Biochemist: Which surface of the target, an HPt domain-containing protein from *Vibrio*, does this antibody Fv cover? These are the sequences, numbered sequentially along each chain.
Target: MLDFNTIKAMVDNDEDVIMVLLATYLEDYGDCVDKITTLVESHDWHELFLFSHSLKGTLKIIGENSVTQRLENIEHAARQNQAPLNEDLEHAKSELAAIQSQIQHYLANENAYE
Starting design: VH: QVQLQESGPGLVKPSETLSLTCTVSGGSVNSEGQYWGWIRQPPGKGLEWIGSIYLGGRTRYNPSLKSRVTISVDTSKNQFSLKMNSMTAADTAVYYCARVSGSLEGGDSDYFYITFEYWGQGTLVTVSS VL: QSALTQPPSVSGAPGQRVAISCTGSSANIGGGYAVHWYQQLPRTAPKLLIYGNNKRPSGVPDRFSGSQSGTSASLVITGLQPEDEADYFCQSSDNSLLTQVFGTGTKVTVL

Here is the predicted structure of the unmutated complex.
């Protein structure tokens, strides 16, 4: 889950930067749960490694500290050409979906209030 | 492929207001994650960022120009615009519109940054007394 | 707003290496904002050449490379070609992610 107080502190409460940052995340990663699911189902371990590594780094930019640990485990398994643990996959997908909902809600409220 | 085209007067008198329009084709001016900007270049000189319009109509301007500049979007015409008041000879330049892109770099580099991805061909605006 | 500082010109013979510096401050490059480079061929609009300090868009030859350290960045052209004769500009965010600044520009001359 994202901590918006941490994000606001990171950008010195610049709401315009927060809006652009979060909108960029949705543009680039709004389908990340589906992408992870597809890559695991197709056993595409090299692409899963690259995607998990990139997504982990991007979430760190926005101050996320929970799902990034799951993505690290997924990334390590994929690097070894092995399927990730089901526990890590299920927790990562659940947390990523919640993060997307948090961001969508935040953007909808800020656009409505200008 | 998105294309940008500047239009407006090539000649403006001192103290008057410049009004330029950029027409977007091959995409929507209202596309999510896509922003719009104006950059100018005096003849034989460098590039100067004028301003950009971001999500929700949020604008940022070059601090040296801020008091004279307005950027806006017209979604019904698929256009965005620049207005610059109180023109002087120092404002003679080629004016470019551009698509502004935000990027998140994950992996080994953890950056968020803004680039000018696509540019119009530019239009010369001369301020002549 | 202070421009990022670049040398006005650099030159090299075909096949040589040239480097272009871009010097900023703690408000931009030194504040963790990435550096981007644009190539402007004669009588044309600028084109994105390097982004995110060191990345090339599709279609940009690998003889173009970028780097960043401290408050400065560098664009390097190896194997200089006649078609590389152009003006080169750096760009970064300044005091805020959403506020941009360009460098003063560098003319590259191929001898």
């Amino acid at each position: 889950m994202l901590d918006f107080n941490t994000i606001k502190a990171m950008v010195d409460n610049d709401e315009d930067v927060i809006m652009v940052l979060l909108a960029t995340y949705l543009e680039d990663y709004g389908d990340c749960v589906d992408k992870i699911t597809t890559l695991v189902e197709s056993h595409d371990w090299h692409e899963l490694f690259l995607f998990s590594h990139s997504l982990k780094g991007t979430l760190k930019i926005i101050g996320e500290n929970s799902v990034t640990q799951r993505l690290e485990n997924i990334e390590h398994a994929a690097r070894q050409n092995q399927a990730p643990l089901n526990e890590d996959l299920e927790h990562a997908k659940s947390e990523l979906a919640a993060i997307q909902s948090q961001i969508q809600h935040y953007l909808a409220n800020e656009n409505a209030y200008e | 492929q998105v294309q940008l085209q500047e239009s407006g007067p090539g000649l403006v008198k001192p103290s008057e207001t410049l009004s330029l329009t950029c027409t977007v084709s091959g995409g929507s001016v209202n596309s999510e994650g896509q922003y719009w900007g104006w950059i100018r270049q005096p003849p034989g000189k460098g590039l100067e960022w004028i301003g950009s319009i971001y999500l929700g109509g949020r604008t940022r301007y070059n601090p040296s120009l801020k008091s004279r500049v307005t950027i806006s979007v017209d979604t019904s015409k698929n256009q965005f615009s620049l207005k610059m008041n109180s023109m002087t000879a120092a404002d003679t330049a080629v004016y470019y519109c551009a698509r502004v892109s935000g990027s998140l770099e994950g992996g080994d580099s953890d950056y968020f940054y803004i680039t000018f991805e696509y540019w119009g061909q530019g239009t010369l605006v001369t301020v002549s007394s | 707003q202070s421009a990022l500082t670049q040398p006005p010109s650099v030159s090299g013979a075909p096949g040589q290496r040239v480097a272009i510096s871009c010097t900023g401050s703690s408000a931009n490059i030194g504040g963790g904002y990435a550096v981007h480079w644009y190539q402007q061929l004669p009588r044309t609009a600028p084109k994105l050449l390097i982004y995110g300090n060191n990345k090339r868009p599709s279609g940009v030859p690998d003889r173009f490379s970028g780097s960043q350290s401290g408050t400065s960045a560098s664009l390097v052209i190896t194997g200089l070609q006649p078609e590389d004769e152009a003006d080169y500009f750096c760009q970064s965010s300044d005091n805020s992610l959403l506020t941009q600044v360009f460098g003063t520009g560098t003319k590259v001359t191929v001898l």

Structural biologist: Mostly a helical face. I'll tag antibody residues heavy or light; untagged residues are the target's. The centre is greasy: Val17, Met19, Val20, Leu21 and Ile61. Acidic Asp14, Asp16 and Glu110 lie around it, with His53 and Thr58 also in the site. In the starting model, heavy Leu104 and Phe112 in CDR-H3 and light Leu97 and Leu98 in CDR-L3 cover greasy parts, while heavy Arg58 and Arg60 in CDR-H2 pair with acids. Structures and binding outcomes here are all computed predictions; no experiment has tested them.

Biochemist: Trial 1 joins heavy G56R in CDR-H2 with heavy S103T in CDR-H3. True or false: this variant binds the target less tightly than the starting design does?

Structural biologist: False; it is predicted to bind more tightly, so both mutations enter the working design. Heavy Gly56 only brushed Asn111 and Glu114. Arg56 lies against Met19 and hydrogen-bonds to the backbone of Leu107. Heavy Thr103 touches Thr24 as lightly as Ser did. Heavy Arg58 also gains a salt bridge with Glu110, though heavy Asp108 loses its hydrogen bond to His53. The long, polar arginine probably helps by reaching what glycine could not, but the pair was scored together.

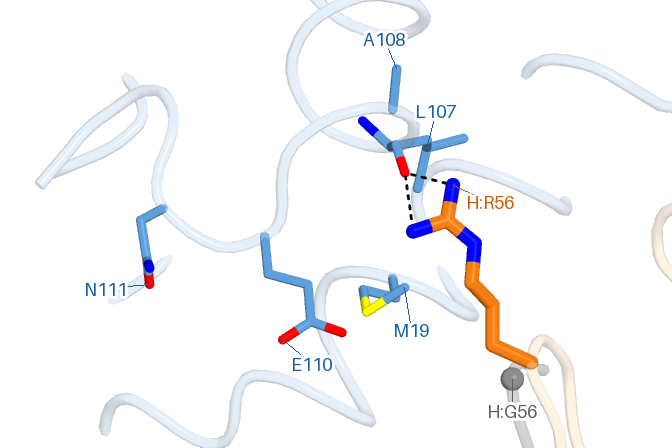
Close-up of heavy G56R near Met19, Leu107 and Glu110, with the old side chain gray, the new one orange and the target's residues blue. Here and below, any dashes link polar atoms that lie close in one sampled model; the text follows the consensus of the predictions, so the two can differ.

Biochemist: Trial 2 turns to CDR-L3, with light S96G and light L98V. Hypothetically, would they make this binder worse at binding the target or better?

Structural biologist: Worse, by prediction, so neither is kept. Light Ser96 sat lightly by Asp14 and Val17; Gly96 has no steady contact. Light Val98 still meets Asp16, Val17 and Val20, as Leu did. Heavy Arg56 also loses Met19. Both new side chains are smaller, which may leave the surface less well filled, but the trial cannot separate them.

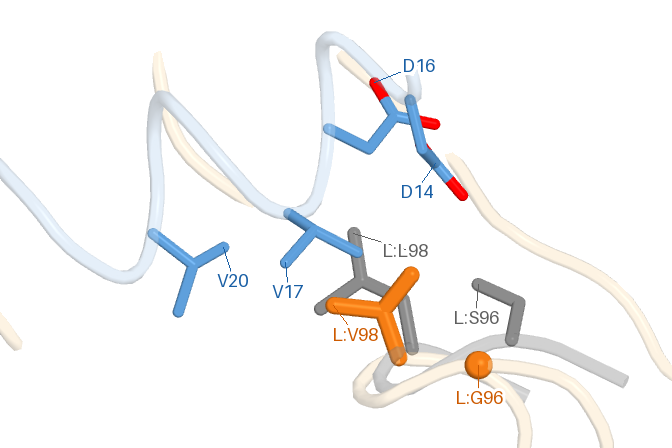
Close-up of light L98V and light S96G, with Asp14, Asp16, Val17 and Val20 of the target.

Biochemist: Trial 3 is light L97I, also in CDR-L3. Does it impair binding to the target?

Structural biologist: No; predicted binding is left about intact, and the working design stays as it was. Leu97 rests on Val17, and so does Ile97. The two side chains are equally greasy and equal in size, which likely explains the tie.

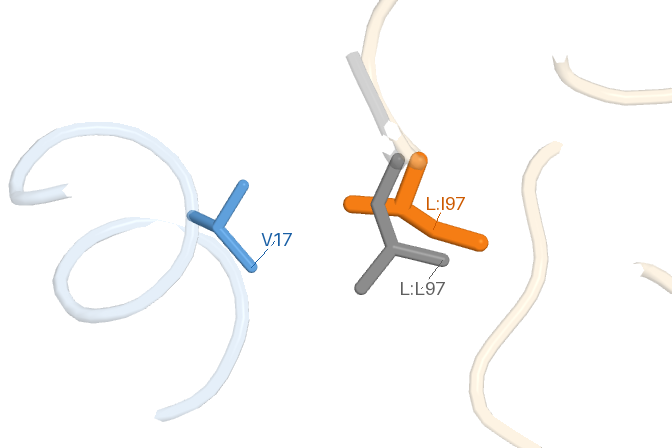
Close-up of light L97I beside Val17 of the target.

Biochemist: Trial 4 changes four heavy residues: E32R in CDR-H1, and L55K, R56K and R58Y in CDR-H2. Summarise the binding consequence for the target.

Structural biologist: Greatly reduced binding, according to the model, and all four are dropped. Heavy Leu55 covered Met19 and Val20; Lys55 only grazes Leu107. Heavy Arg56 loses Met19 and its hydrogen bond to the Leu107 backbone when it becomes Lys. Heavy Arg58 had salt bridges with Asp16 and Glu110, and Tyr58 merely grazes Asp16. Heavy Arg32 stays peripheral, near Leu26 and Glu27. Losing greasy cover and charge pairing together plausibly accounts for the drop, though no single mutation can be blamed.

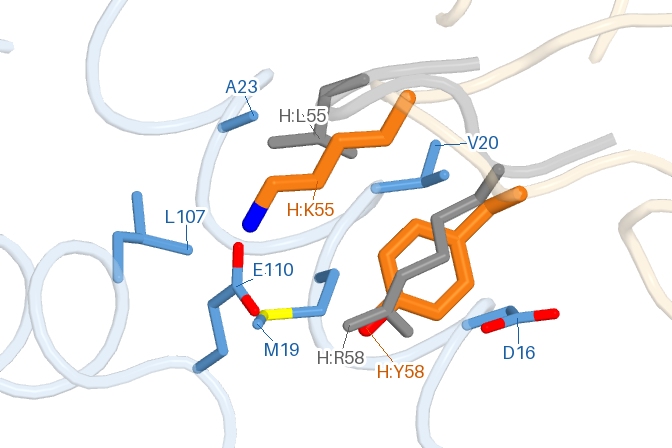
Close-up of heavy R58Y and heavy L55K, with Asp16, Met19, Val20 and Glu110 among the target residues drawn.

Biochemist: Trial 5 is light S96W in CDR-L3. True or false: it binds the target less tightly than the working design does?

Structural biologist: True; it is predicted to bind less tightly, so Ser96 stays. Serine lightly touched Asp14 and Val17, whereas Trp96 touches only Asp14. Elsewhere, heavy Arg56 loses Met19, and heavy Leu55 trades Val20 for Ala23. A large aromatic ring may simply be too bulky for this spot.

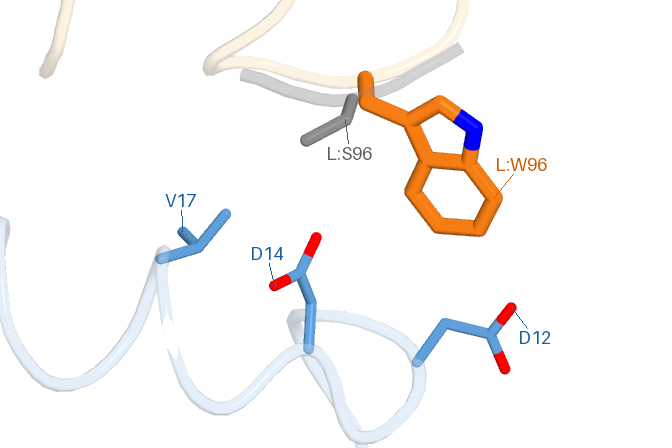
Close-up of light S96W, with Asp12, Asp14 and Val17 of the target.

Biochemist: Trial 6 combines heavy Y35S in CDR-H1, heavy L55F and R60Y in CDR-H2, and light L98F in CDR-L3. Hypothetically, would that make the binder worse or better?

Structural biologist: Much worse, the prediction says, and none is carried forward. In the working design, heavy Tyr35 covers Val20, heavy Leu55 covers Met19 and Val20, heavy Arg60 pairs with Asp14 and Asp16, and light Leu98 meets Asp16, Val17 and Val20. The variant's placement on the target is too uncertain to read new contacts. Swapping Arg60 for Tyr does remove a positive charge facing two acids, but the damage cannot be assigned to any one change.

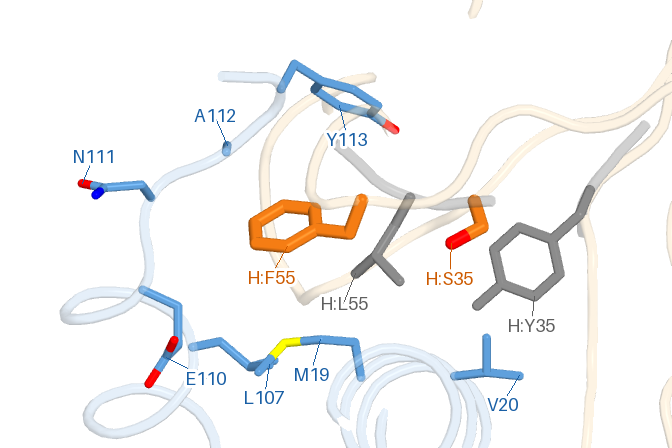
Close-up of heavy L55F and heavy Y35S, with Met19, Val20 and Leu107 among the target residues drawn.

Biochemist: Trial 7 is heavy T103S in CDR-H3, returning that position to its starting residue. Does it impair binding?

Structural biologist: No; binding is predicted to be roughly unchanged, and Thr103 stays. Threonine only grazed Thr24, and Ser103 has no steady contact. Heavy Leu55 loses Val20, yet the outcome hardly moves. This suggests that heavy G56R, not S103T, supplied most of the gain in trial 1.

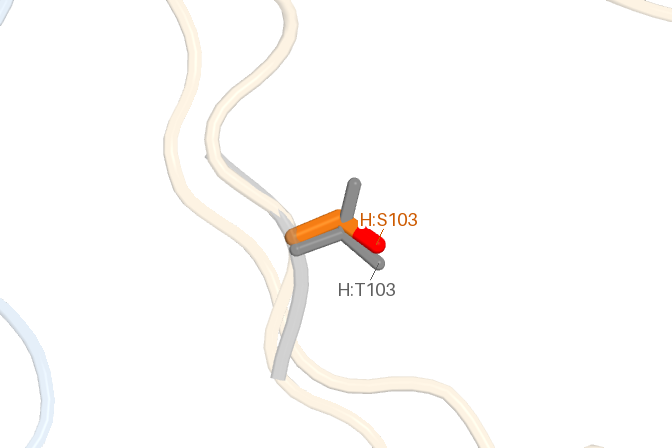
Close-up of heavy T103S, with no target residue close enough to be drawn.

Biochemist: Trial 8 is heavy Y54L in CDR-H2. Summarise its binding consequence.

Structural biologist: Essentially unaltered binding, as modelled, so Tyr54 remains. Tyr and Leu both lie against Val20. The contact apparently needs a greasy surface more than it needs an aromatic ring or a hydroxyl.

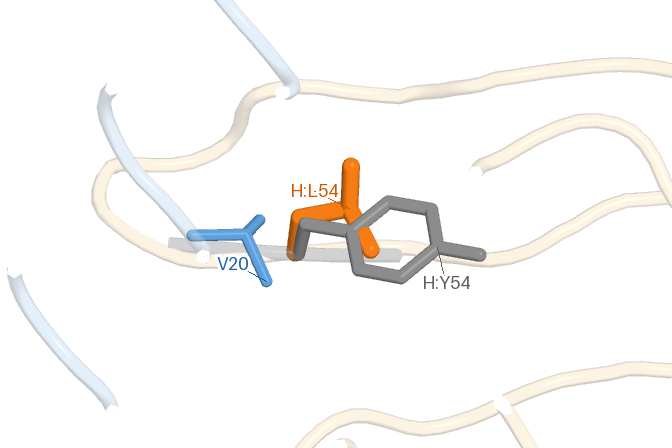
Close-up of heavy Y54L beside Val20 of the target.

Biochemist: Trial 9 pairs heavy R56K in CDR-H2 with light L98H in CDR-L3. True or false: this variant binds less tightly than the working design does?

Structural biologist: True, and by a large predicted margin; both are rejected. Heavy Arg56 holds Met19 and the Leu107 backbone, while light Leu98 covers Asp16, Val17 and Val20. The variant has no reliable placement, so its own contacts stay unknown. Histidine is more polar than leucine and may suit the valines poorly, but the lysine could share the blame.

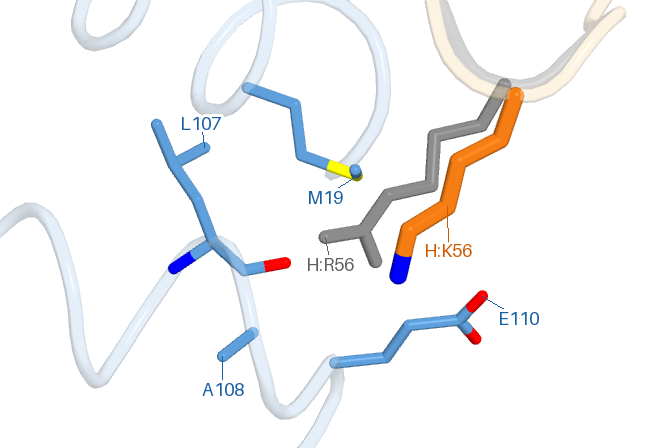
Close-up of heavy R56K, the variant laid onto the earlier design's pose, with Met19, Leu107 and Glu110 among the target residues drawn.

Biochemist: Trial 10 joins heavy Y54Q in CDR-H2 with heavy Y111S in CDR-H3. Hypothetically, worse or better?

Structural biologist: Worse, on the model's estimate, so both tyrosines stay. Heavy Gln54 still lies on Val20, and heavy Ser111 touches Ile61 as lightly as Tyr did. Light Ser96 gains a hydrogen bond to Asp14, but heavy Arg58 loses its salt bridge with Glu110 and heavy Arg56 loses Met19. Polar glutamine is probably a poorer partner for valine, though the pair leaves that open.

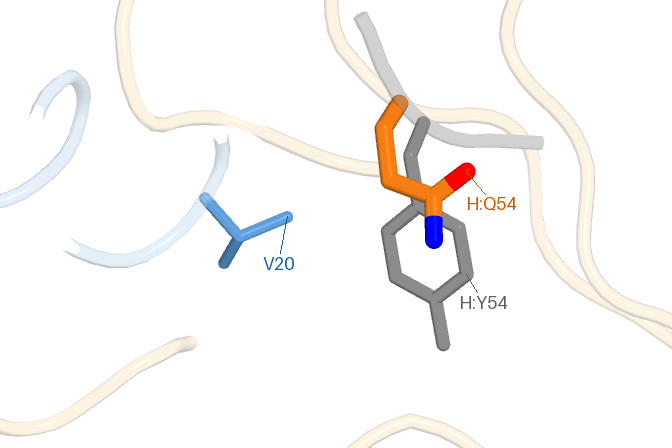
Close-up of heavy Y54Q beside Val20 of the target.

Biochemist: Trial 11 takes heavy Y54F, L55G and R56L in CDR-H2, plus light L98F in CDR-L3. Does this set impair binding?

Structural biologist: Yes, predicted binding is severely impaired, and the set is discarded. It alters the residues that cover Met19, Val17 and Val20 and removes the arginine that bonds to the Leu107 backbone. Again the placement is too uncertain to show what replaces those contacts. Heavy L55G strips away a whole greasy side chain, a likely contributor but not an isolated one.

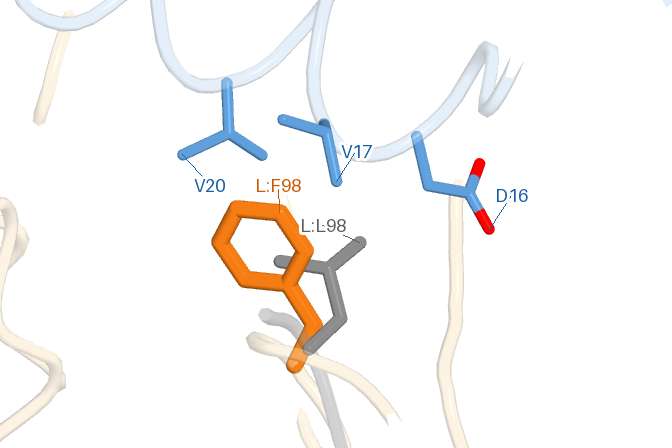
Close-up of light L98F, with Asp16, Val17 and Val20 of the target.

Biochemist: Trial 12 is heavy R60Y in CDR-H2 with light Q100E in CDR-L3. Summarise the consequence.

Structural biologist: Reduced binding, by prediction; neither is adopted. Heavy Arg60 made salt bridges with Asp14 and Asp16. Tyr60 keeps a hydrogen bond to Asp16 and lies against it, but carries no positive charge. Light residue 100 has no steady target contact as Gln or Glu. The lost charge pairing is therefore the likelier cause, though heavy Arg58 also loses Glu110.

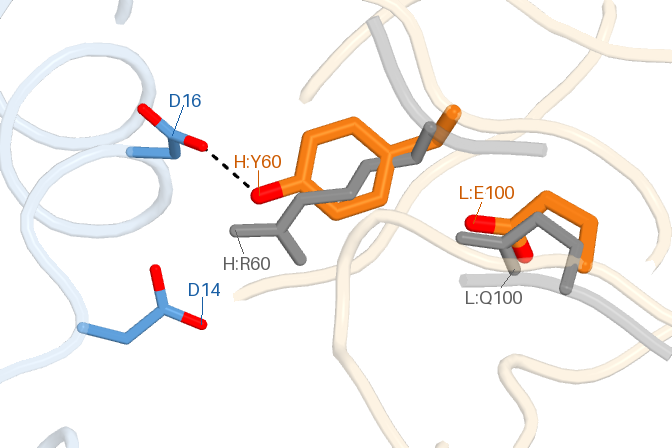
Close-up of heavy R60Y and light Q100E, with Asp14 and Asp16 of the target.

Biochemist: Trial 13 is heavy G102A in CDR-H3. True or false: it binds the target less tightly than the working design does?

Structural biologist: False; it is predicted to bind more tightly, and Ala102 joins the working design. Glycine grazed Thr24; alanine grazes Val20 as well. Heavy Asp108 regains its hydrogen bond to His53, and light Ser96 gains one to Asp14, while heavy Phe112 loses Thr24. The added methyl is small and greasy, which may suit Val20, but the shifts elsewhere could matter as much.

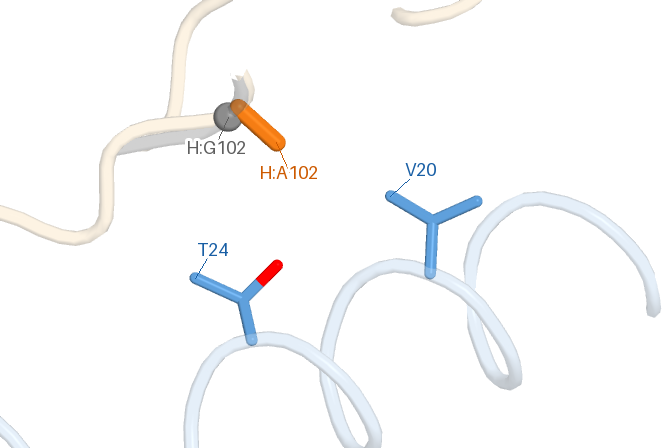
Close-up of heavy G102A, with Val20 and Thr24 of the target.

Biochemist: Trial 14 alters four CDR-H3 residues: heavy L104F, E105Q, G106N and Y111R. Hypothetically, would they make the binder worse or better?

Structural biologist: Neither, as far as the model can tell, so the working design stands. Heavy Phe104 keeps Leu104's contacts with Leu21, Thr24, Tyr25, Thr58 and Ile61, and adds Ile62. Heavy Asn106 gains a hydrogen bond to Ser54. Heavy Gln105 loses light touches on Thr58 and Ile61, Arg111 still grazes Ile61, and heavy Asp108 loses His53. Gains and losses may cancel.

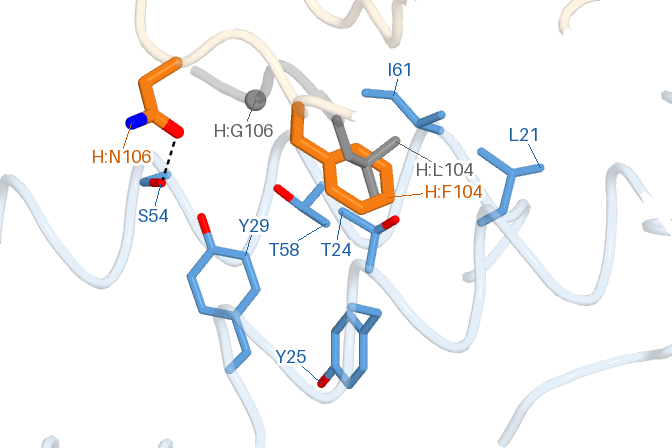
Close-up of heavy L104F and heavy G106N, with Leu21, Thr24, Ser54 and Ile61 among the target residues drawn.

Biochemist: Trial 15 is light L98E in CDR-L3. Does it impair binding?

Structural biologist: Yes; the model expects a large loss, and Leu98 stays. Leucine covers Asp16, Val17 and Val20. Glu98 loses Val20 and puts a negative charge close to Asp14 and Asp16. Repulsion between like charges is the probable reason, and here the mutation stands alone.

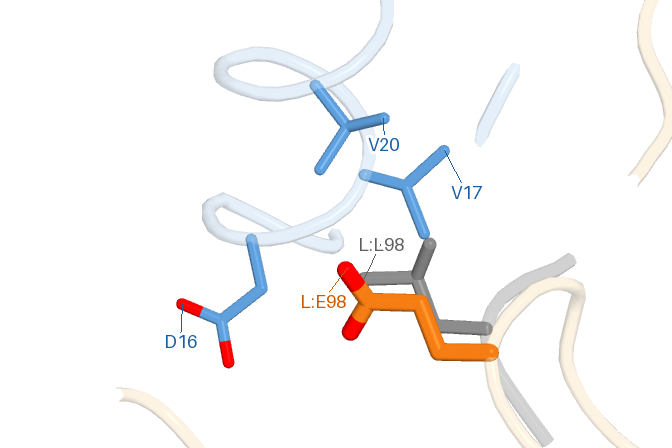
Close-up of light L98E, with Asp16, Val17 and Val20 of the target.

Biochemist: Trial 16 combines heavy G33T in CDR-H1, heavy Y54F in CDR-H2, and heavy D110Q and Y111S in CDR-H3. Summarise the consequence.

Structural biologist: Enhanced binding, by prediction, and all four are carried forward. Heavy Gly33 only brushed Glu27; Thr33 rests on Ala23 and Glu27. Phe54 keeps Tyr54's place on Val20. Heavy Asp110 met Ile61, and Gln110 meets Gly57 too. Ser111 still only grazes Ile61. The larger side chain at 33 and the uncharged, longer one at 110 may both help, but credit belongs to the group.

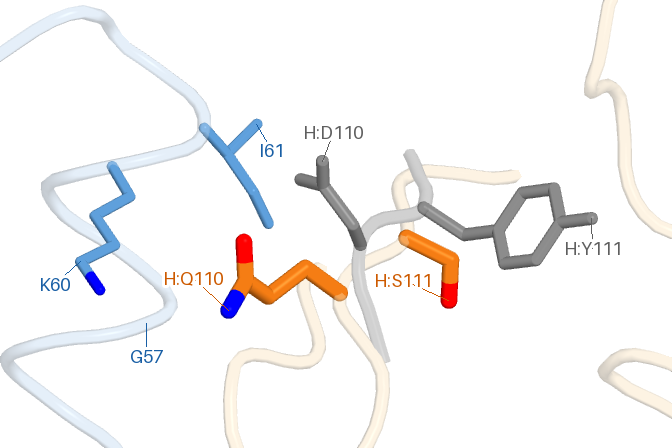
Close-up of heavy D110Q and heavy Y111S, with Gly57, Lys60 and Ile61 of the target.

Biochemist: So which design is the overall best?

Structural biologist: The one from trial 16, predicted to bind far better than the start. It carries heavy G33T, Y54F, G56R, G102A, S103T, D110Q and Y111S; the light chain is unchanged.
Final design: VH: QVQLQESGPGLVKPSETLSLTCTVSGGSVNSETQYWGWIRQPPGKGLEWIGSIFLRGRTRYNPSLKSRVTISVDTSKNQFSLKMNSMTAADTAVYYCARVSATLEGGDSQSFYITFEYWGQGTLVTVSS VL: QSALTQPPSVSGAPGQRVAISCTGSSANIGGGYAVHWYQQLPRTAPKLLIYGNNKRPSGVPDRFSGSQSGTSASLVITGLQPEDEADYFCQSSDNSLLTQVFGTGTKVTVL

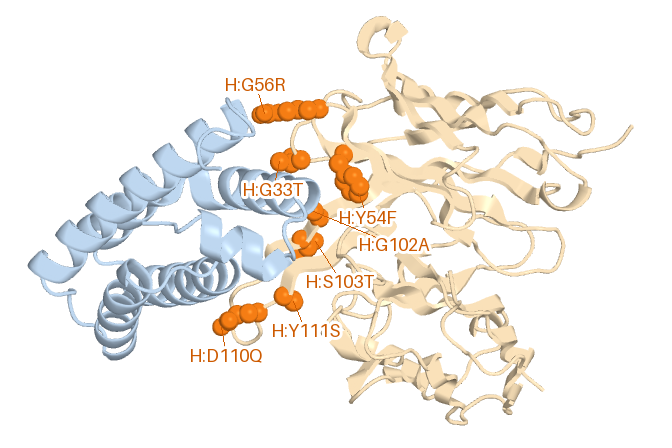
The whole final complex, with the target pale blue, the binder pale orange and the side chains that differ from the start shown as orange spheres.

Biochemist: What does this target want from a binder?

Structural biologist: The predictions favor greasy side chains over the valine and methionine patch, ringed by positive charge. Light 98 is the clearest case: keep leucine and avoid glutamate. Val, Phe and His also appeared only in losing combinations there. Light 97 accepts Leu or Ile. Heavy 54 tolerates Tyr or Leu, and Phe within the best combination; Gln is doubtful. Heavy Leu55 and Tyr35 are best left alone, although their replacements were never tested singly.

For the acids, keep arginine at heavy 58 and 60, again with the caveat of combined trials. Arginine at heavy 56 looks valuable for Met19 and the Leu107 backbone; lysine there appeared only in failures. Light 96 favors small, polar serine over tryptophan. In CDR-H3, a large greasy residue at heavy 104 covers Leu21 and Ile61, with Leu or Phe both workable, and alanine beats glycine at 102. Above all, avoid adding negative charge beside Asp14 and Asp16.